# Exploring a nanobody interface with a lipoyl-binding domain

The target is a lipoyl-binding domain-containing protein from Leptospiraceae, possibly a single domain of it: MKPKSGIFELITPDLGDTDKIELVHWNSKLGDSVSPGQEILELVTDKACFPMESPVKGKLTQIIKEKGSIVRKGDVLGILELFESE

The starting binder is a nanobody: QVQLQESGGGLVQAGGSLKLSCTASGLTISYYNLGWFRQIARKKREFVASISYNGGTINYLDSVKGRFIISRDDAKNTLYLQMNSLKPEDTAVYYCAATWGLRYLTTSIGYQYWGQGTQVTVSS

This is the structural model for those sequences.
């Protein structure tokens, strides 16, 4: 069993005056490792595209909102398991 | 439960200084991009300053550049705003805010967590 330091929930931000936020792409697959600054998913509104970068070194262990999902502020999109930091 | 709590506001004479603090609980700020916003009554929140999660990108509203200094102390889970050479037009309620993942940090759009605000009043 590998030691783990916690999880990071990928929570949908407040993207302004829109009721429709679509998760259009996951750049990482379930089980992939991610690094800080790495784009992991894209959200789109009627006004703009929002590439979302991982702030952590971790592993994508859950996808809660799939590609094509309509999401709202506060929805959990997925879960990263954190790796121990350096 | 995530909470951002501002402190350090108050009444100050023009030309004076204040240092605002924003302490987070239920959230580890080292993973978050952070910003300060301000609001005058009945107007939309105005961007003041932002600092990225790794400290590599810092932005300021043009009218505060050179007078205000944003900083973060991740070990204390606290964001700061040093405000120097204050002017009456800086009078506002100041809010701290946090978000993950976004590269564009200079508008209120995309900030996920917000504090309750602290009043700064600059007398002439």

The site spans target strand residues, including F8, I11, F50, M52 and E53, and neighbouring loops carrying P13, D14, L15, P36 and P55. The nanobody reaches it mainly through CDR3, with help from CDR1 and CDR2. Numbering runs sequentially along each chain rather than following an antibody scheme.

Every structure and outcome here is computed, not measured. Each candidate is made from and compared with the template, the best design so far.

## 1. Positions 101 and 113

Binder G101 makes a backbone-to-backbone hydrogen bond with target E53, and binder Y113 grazes target I11, both from CDR3. Would you expect G to S at position 101, with Y to T at position 113, to help engagement?

Result: No, it is predicted to hinder engagement severely, and the template stays. No reliable pose emerges. Serine may crowd the close backbone contact, but either replacement could be responsible.

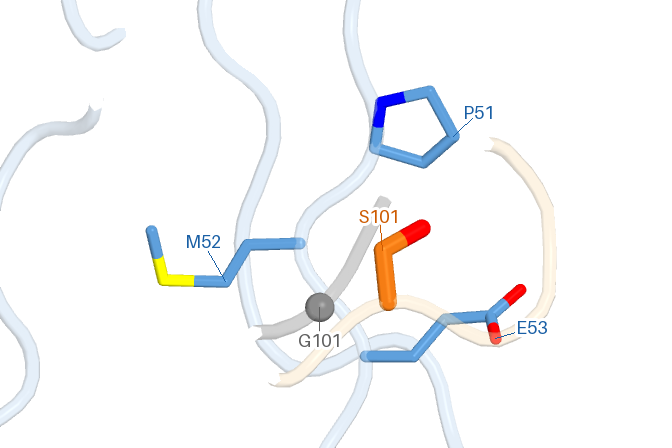
G to S at position 101 beside target P51, M52 and E53, with the old side chain gray, the new one orange and the target blue. These views use one predicted model apiece and draw its polar contacts as dashes; the text goes by what most predictions agree on, which may be fewer bonds.

## 2. Position 103

Binder R103, in CDR3, lies against target E53 and forms a salt bridge with it. How should R to S at position 103 rank against the template?

Result: Below it in predicted binding. Serine hardly reaches E53, although binder Y104 gains contact with target F50. Losing the charge pair probably outweighs that gain.

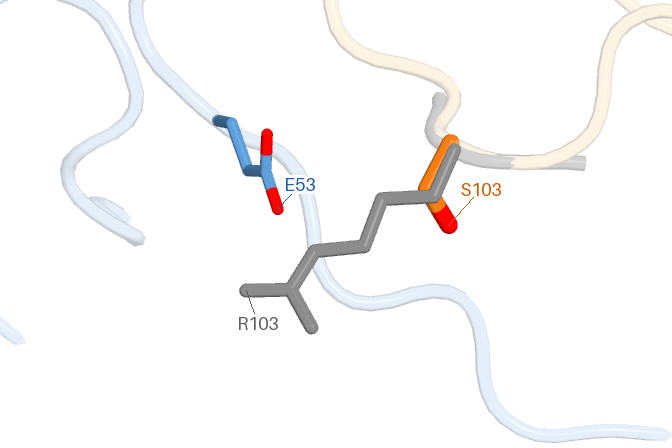
R to S at position 103, with target E53.

## 3. Position 112

Binder Q112, in CDR3, rests on target I11. Does Q to L at position 112 retain, exceed or fall short of the template's binding?

Result: It is predicted to exceed it, and becomes the template. Leucine touches both I11 and P13 of the target, a nonpolar patch that likely suits it better than glutamine's polar amide. Elsewhere, binder W100 gains target I40, while binder Y53 loses its hydrogen bond to the backbone of target G37.

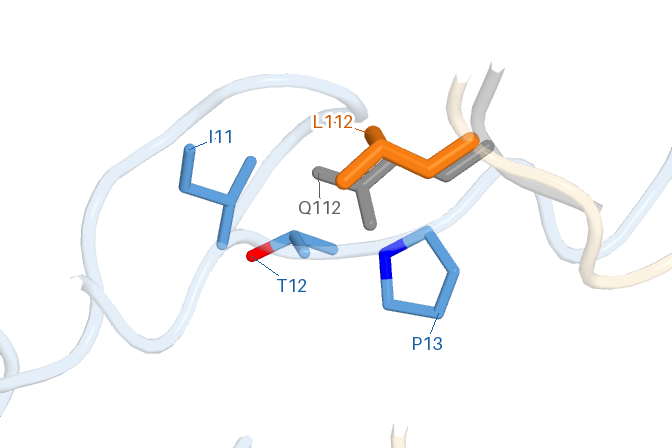
Q to L at position 112, with target I11, T12 and P13.

## 4. Positions 101 and 113

Binder G101 bonds to the backbone of target E53, and binder Y113 brushes target I11. Should G to D at position 101, with Y to L at position 113, help engagement?

Result: No, modelled binding is far worse, with no dependable pose. Aspartate would add bulk and negative charge beside acidic E53, though its effect cannot be separated from the leucine's.

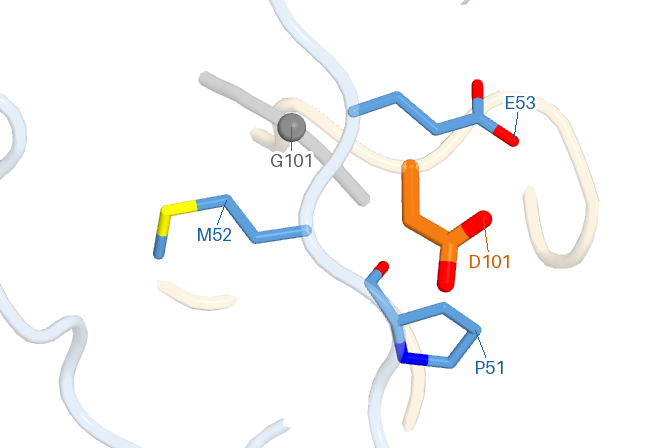
G to D at position 101, with target P51, M52 and E53.

## 5. Position 101

Binder G101 meets target E53 backbone to backbone. Where should G to R at position 101, on its own, rank?

Result: Far below the template in predicted binding, with no trustworthy pose. Arginine could in principle pair with E53, so the failure suggests that space or backbone shape matters more here than charge.

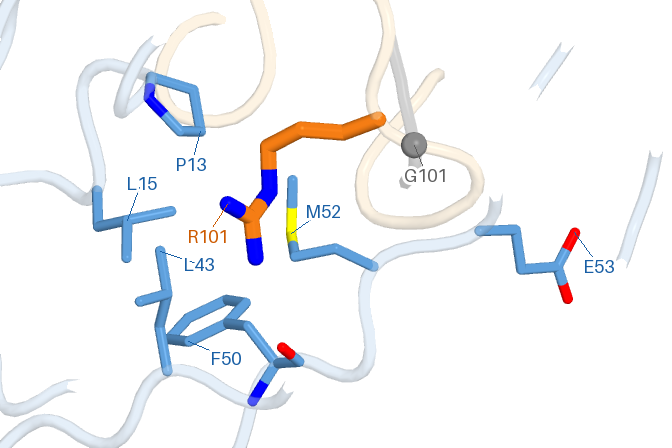
G to R at position 101, laid onto the earlier design's pose, with target P13, L15, L43, F50, M52 and E53.

## 6. Positions 101 and 113

Binder G101 holds the backbone of target E53, while binder Y113 skims target I11. Does G to S at position 101, with Y to L at position 113, retain, exceed or fall short of the template's binding?

Result: It falls far short in the prediction, and its placement is uncertain. Serine now fares badly with either partner at 113, which casts suspicion on losing the glycine, though both candidates also lose the tyrosine.

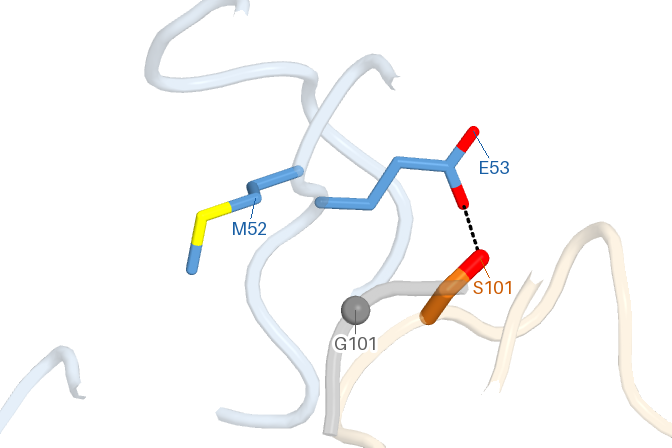
G to S at position 101, with target M52 and E53.

## 7. Position 112

Binder L112 sits against target I11 and P13. Would you expect L to Y at position 112 to help?

Result: No, engagement is expected to suffer greatly, and no convincing pose appears. A patch that accommodates glutamine and leucine may lack room for a long, rigid aromatic side chain.

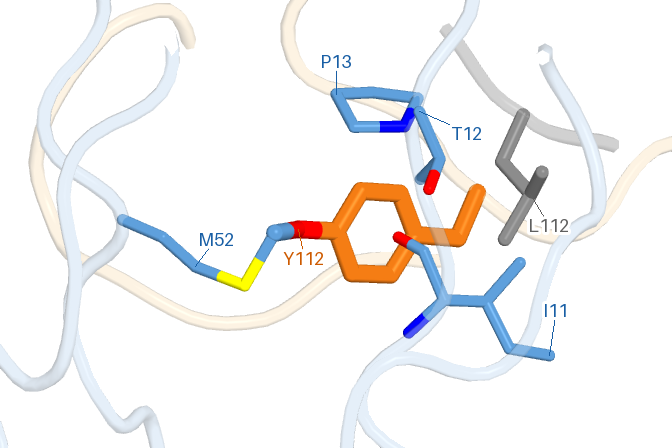
L to Y at position 112, with target I11, T12, P13 and M52.

## 8. Position 53

Binder Y53, in CDR2, leans on target P36. How should Y to N at position 53 rank?

Result: Below the template in computed binding. Asparagine only grazes target P55, and binder W100 loses target I40. Aromatic rings stack well against proline, and a short amide probably cannot cover the same surface.

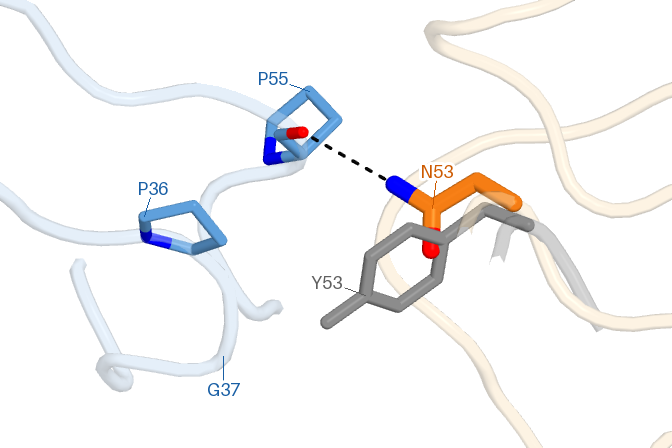
Y to N at binder position 53, with target P36, G37 and P55.

## 9. Position 100

Binder W100, in CDR3, nestles among target F8, L10, I11, I40, M52, E53 and P55, and hydrogen-bonds to the I11 backbone. Does W to Y at position 100 retain, exceed or fall short of the template's binding?

Result: It is predicted to fall far short, with no reliable pose. Tyrosine is aromatic too, but likely cannot reproduce tryptophan's broad surface and the placement of its ring NH.

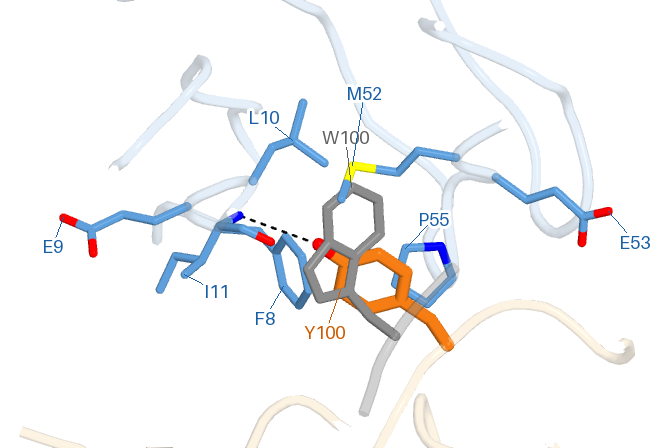
W to Y at position 100, with target F8, E9, L10, I11, M52, E53 and P55.

## 10. Position 110

Binder G110, in CDR3, shares a backbone hydrogen bond with target D14. Should G to R at position 110 help engagement?

Result: No, it is predicted to hinder it greatly. Arginine lies against target L15 and F50, but the backbone bond disappears. Binder I109 loses target L15, and binder L102 gains target P13. The added side chain seems to displace the loop.

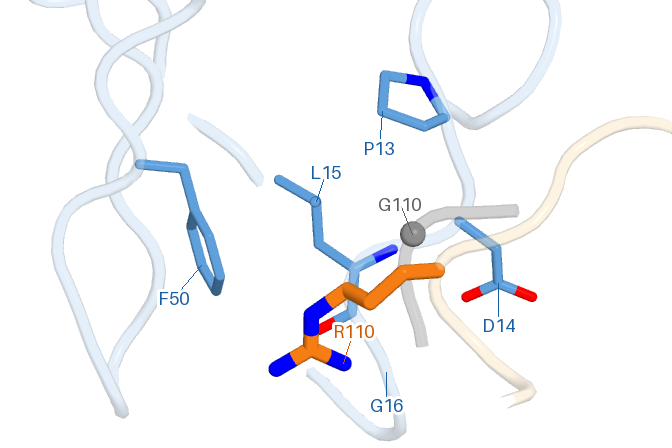
G to R at position 110, with target P13, D14, L15, G16 and F50.

## 11. Positions 102 and 110

In CDR3, binder L102 covers target F50 and M52, and binder G110 bonds to the target's D14 backbone. How should L to K at position 102, with G to E at position 110, rank?

Result: Far below the template in modelled binding, without a settled pose. Lysine brings charge to a greasy surface, and glutamate adds bulk near acidic D14. Either could be enough.

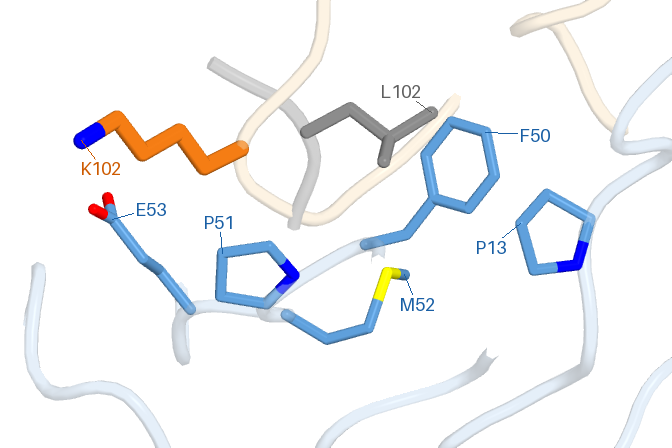
L to K at position 102, with target P13, F50, P51, M52 and E53.

## 12. Positions 104 and 109

In CDR3, binder Y104 has no lasting target contact, and binder I109 touches target L15. Does Y to D at position 104, with I to L at position 109, retain, exceed or fall short of the template's binding?

Result: It exceeds it in the prediction, and both replacements enter the template. Leucine reaches target F50 as well as L15, while aspartate makes no lasting contact. The extra packing may help, but neither replacement can be credited alone.

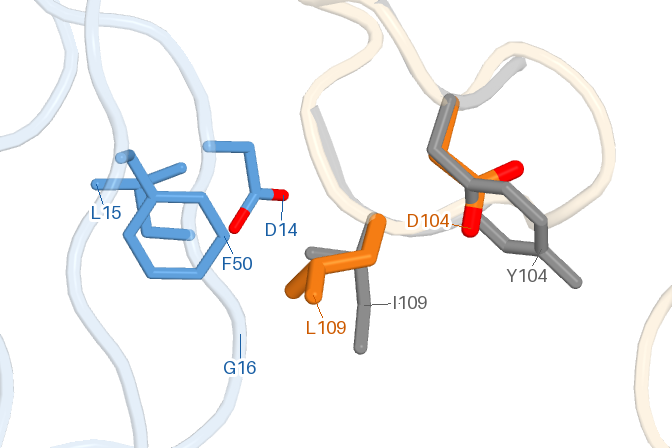
I to L at position 109 and Y to D at position 104, with target D14, L15, G16 and F50.

## 13. Position 100

Binder W100 contacts target F8, L10, I11, I40, M52 and P55, and bonds to the I11 backbone. Would you expect W to I at position 100 to help?

Result: No, predicted binding is far worse, and no dependable pose is found. Isoleucine is hydrophobic, but it is much smaller and has no side-chain hydrogen-bond donor. As with tyrosine, the indole's size and bonding are probably missed.

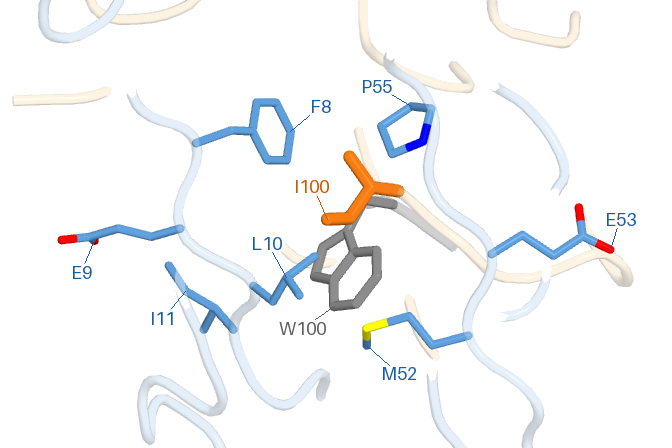
W to I at position 100, with target F8, E9, L10, I11, M52, E53 and P55.

## 14. Position 99

Binder T99, in CDR3, just brushes target P13. Where should T to G at position 99 rank?

Result: Above the template in predicted binding, so it takes over that role. Glycine has no steady target contact, but binder Y111 gains a backbone-to-backbone hydrogen bond with target D14, while binder Y31 loses target P55. Removing the branched side chain may let CDR3 settle closer to D14.

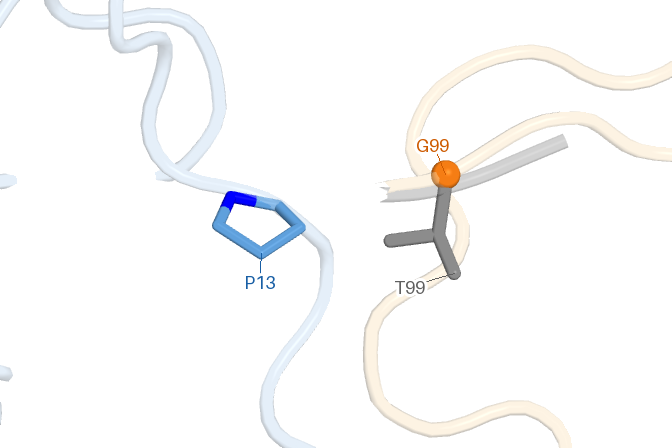
T to G at position 99, with target P13.

## 15. Position 110

Binder G110 still bonds to the backbone of target D14. On this updated template, does G to R at position 110 retain, exceed or fall short of its binding?

Result: It again falls far short in the prediction, this time with no credible pose. The intervening replacements apparently make no room for arginine.

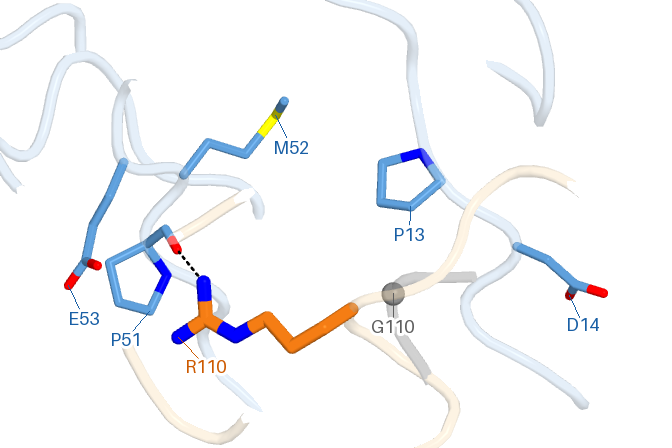
G to R at position 110, with target P13, D14, P51, M52 and E53.

## 16. Position 109

Binder L109 rests against target L15 and F50. Should L to T at position 109 help engagement?

Result: No, predicted engagement seems about unchanged, and the template keeps leucine. Threonine touches the same target residues, suggesting that this position tolerates a smaller, partly polar side chain.

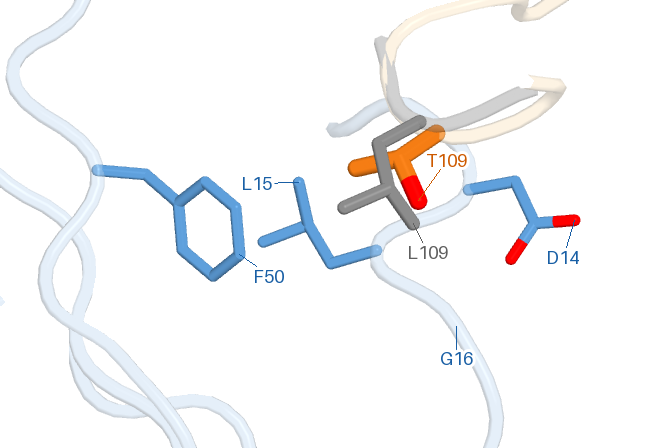
L to T at position 109, with target D14, L15, G16 and F50.

## 17. Positions 109 and 111

Binder L109 touches target L15 and F50, and binder Y111, also in CDR3, bonds backbone to backbone with target D14. How should L to I at position 109, with Y to M at position 111, rank?

Result: Above the template in computed binding, and both replacements are carried forward. The restored isoleucine adds target G16 to its contacts, and methionine keeps the backbone bond. A snugger fit is plausible, but the contacts do not reveal which replacement matters.

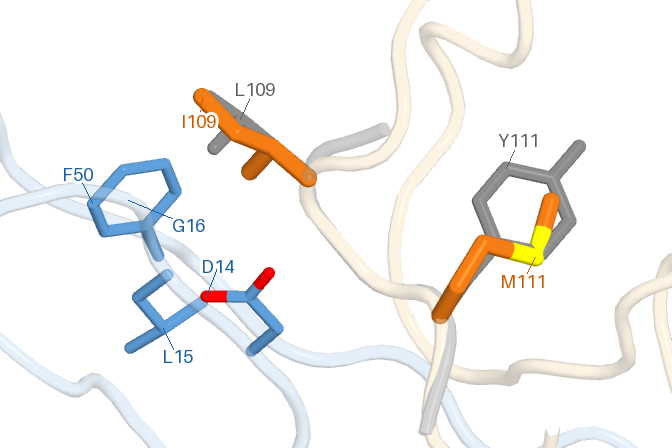
L to I at position 109 and Y to M at position 111, with target D14, L15, G16 and F50.

## 18. Position 110

Binder G110 pairs with the backbone of target D14. Does G to L at position 110 retain, exceed or fall short of the template's binding?

Result: It is expected to fall far short. Leucine loses the hydrogen bond and scarcely reaches D14. Since an uncharged replacement also fares badly, glycine's small size or flexibility is the likely requirement.

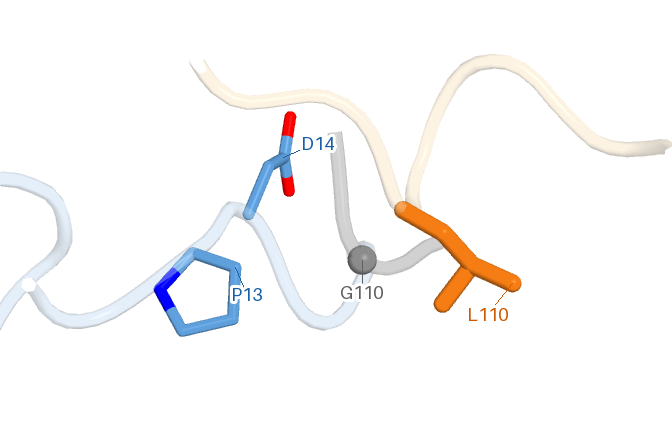
G to L at position 110, with target P13 and D14.

## 19. Position 101

Binder G101 hydrogen-bonds to the target's E53 backbone. Would you expect G to H at position 101 to help?

Result: No, it is predicted to hinder engagement severely. Histidine contacts target M52, but the backbone bond vanishes and binder R103 no longer lies against E53. The ring probably holds the loop away from the target strand.

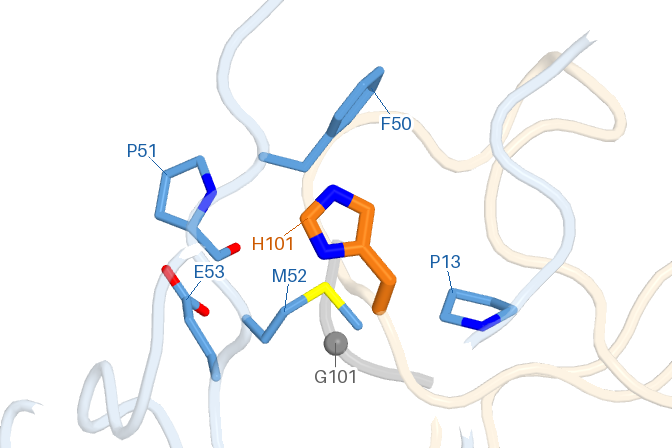
G to H at position 101, with target P13, F50, P51, M52 and E53.

## The best design

Candidate 17 is the overall best, with a confidently modelled interface and far better predicted binding than the start. It carries T to G at position 99, Y to D at position 104, Y to M at position 111 and Q to L at position 112.

Its sequence is: QVQLQESGGGLVQAGGSLKLSCTASGLTISYYNLGWFRQIARKKREFVASISYNGGTINYLDSVKGRFIISRDDAKNTLYLQMNSLKPEDTAVYYCAAGWGLRDLTTSIGMLYWGQGTQVTVSS

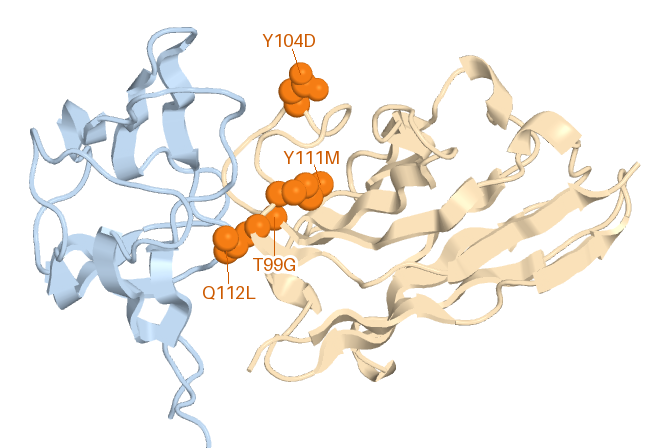
The whole final complex, with the target pale blue, the binder pale orange and side chains that differ from the start as orange spheres.

## What this target wants from a binder

The predictions favor tryptophan at binder position 100, filling the nonpolar surface around target F8, L10, I11, M52 and P55 and bonding to the I11 backbone. They favor glycine at binder positions 101 and 110, where the main chain bonds to target E53 and D14. Glycine at 99 appears to help indirectly.

Around this core, they favor arginine at binder position 103 for target E53, leucine at 112 for target I11 and P13, and tyrosine at 53 for target P36. Binder L102 covers target F50 and M52, and binder Y31 and Y32 meet target F8, though none is tested alone. Binder position 109 is more forgiving, accommodating isoleucine, leucine or threonine near target L15 and F50.

The predictions argue against adding side chains at binder positions 101 or 110, shrinking W100, placing tyrosine at 112, and giving up the salt bridge at 103 or the aromatic ring at 53.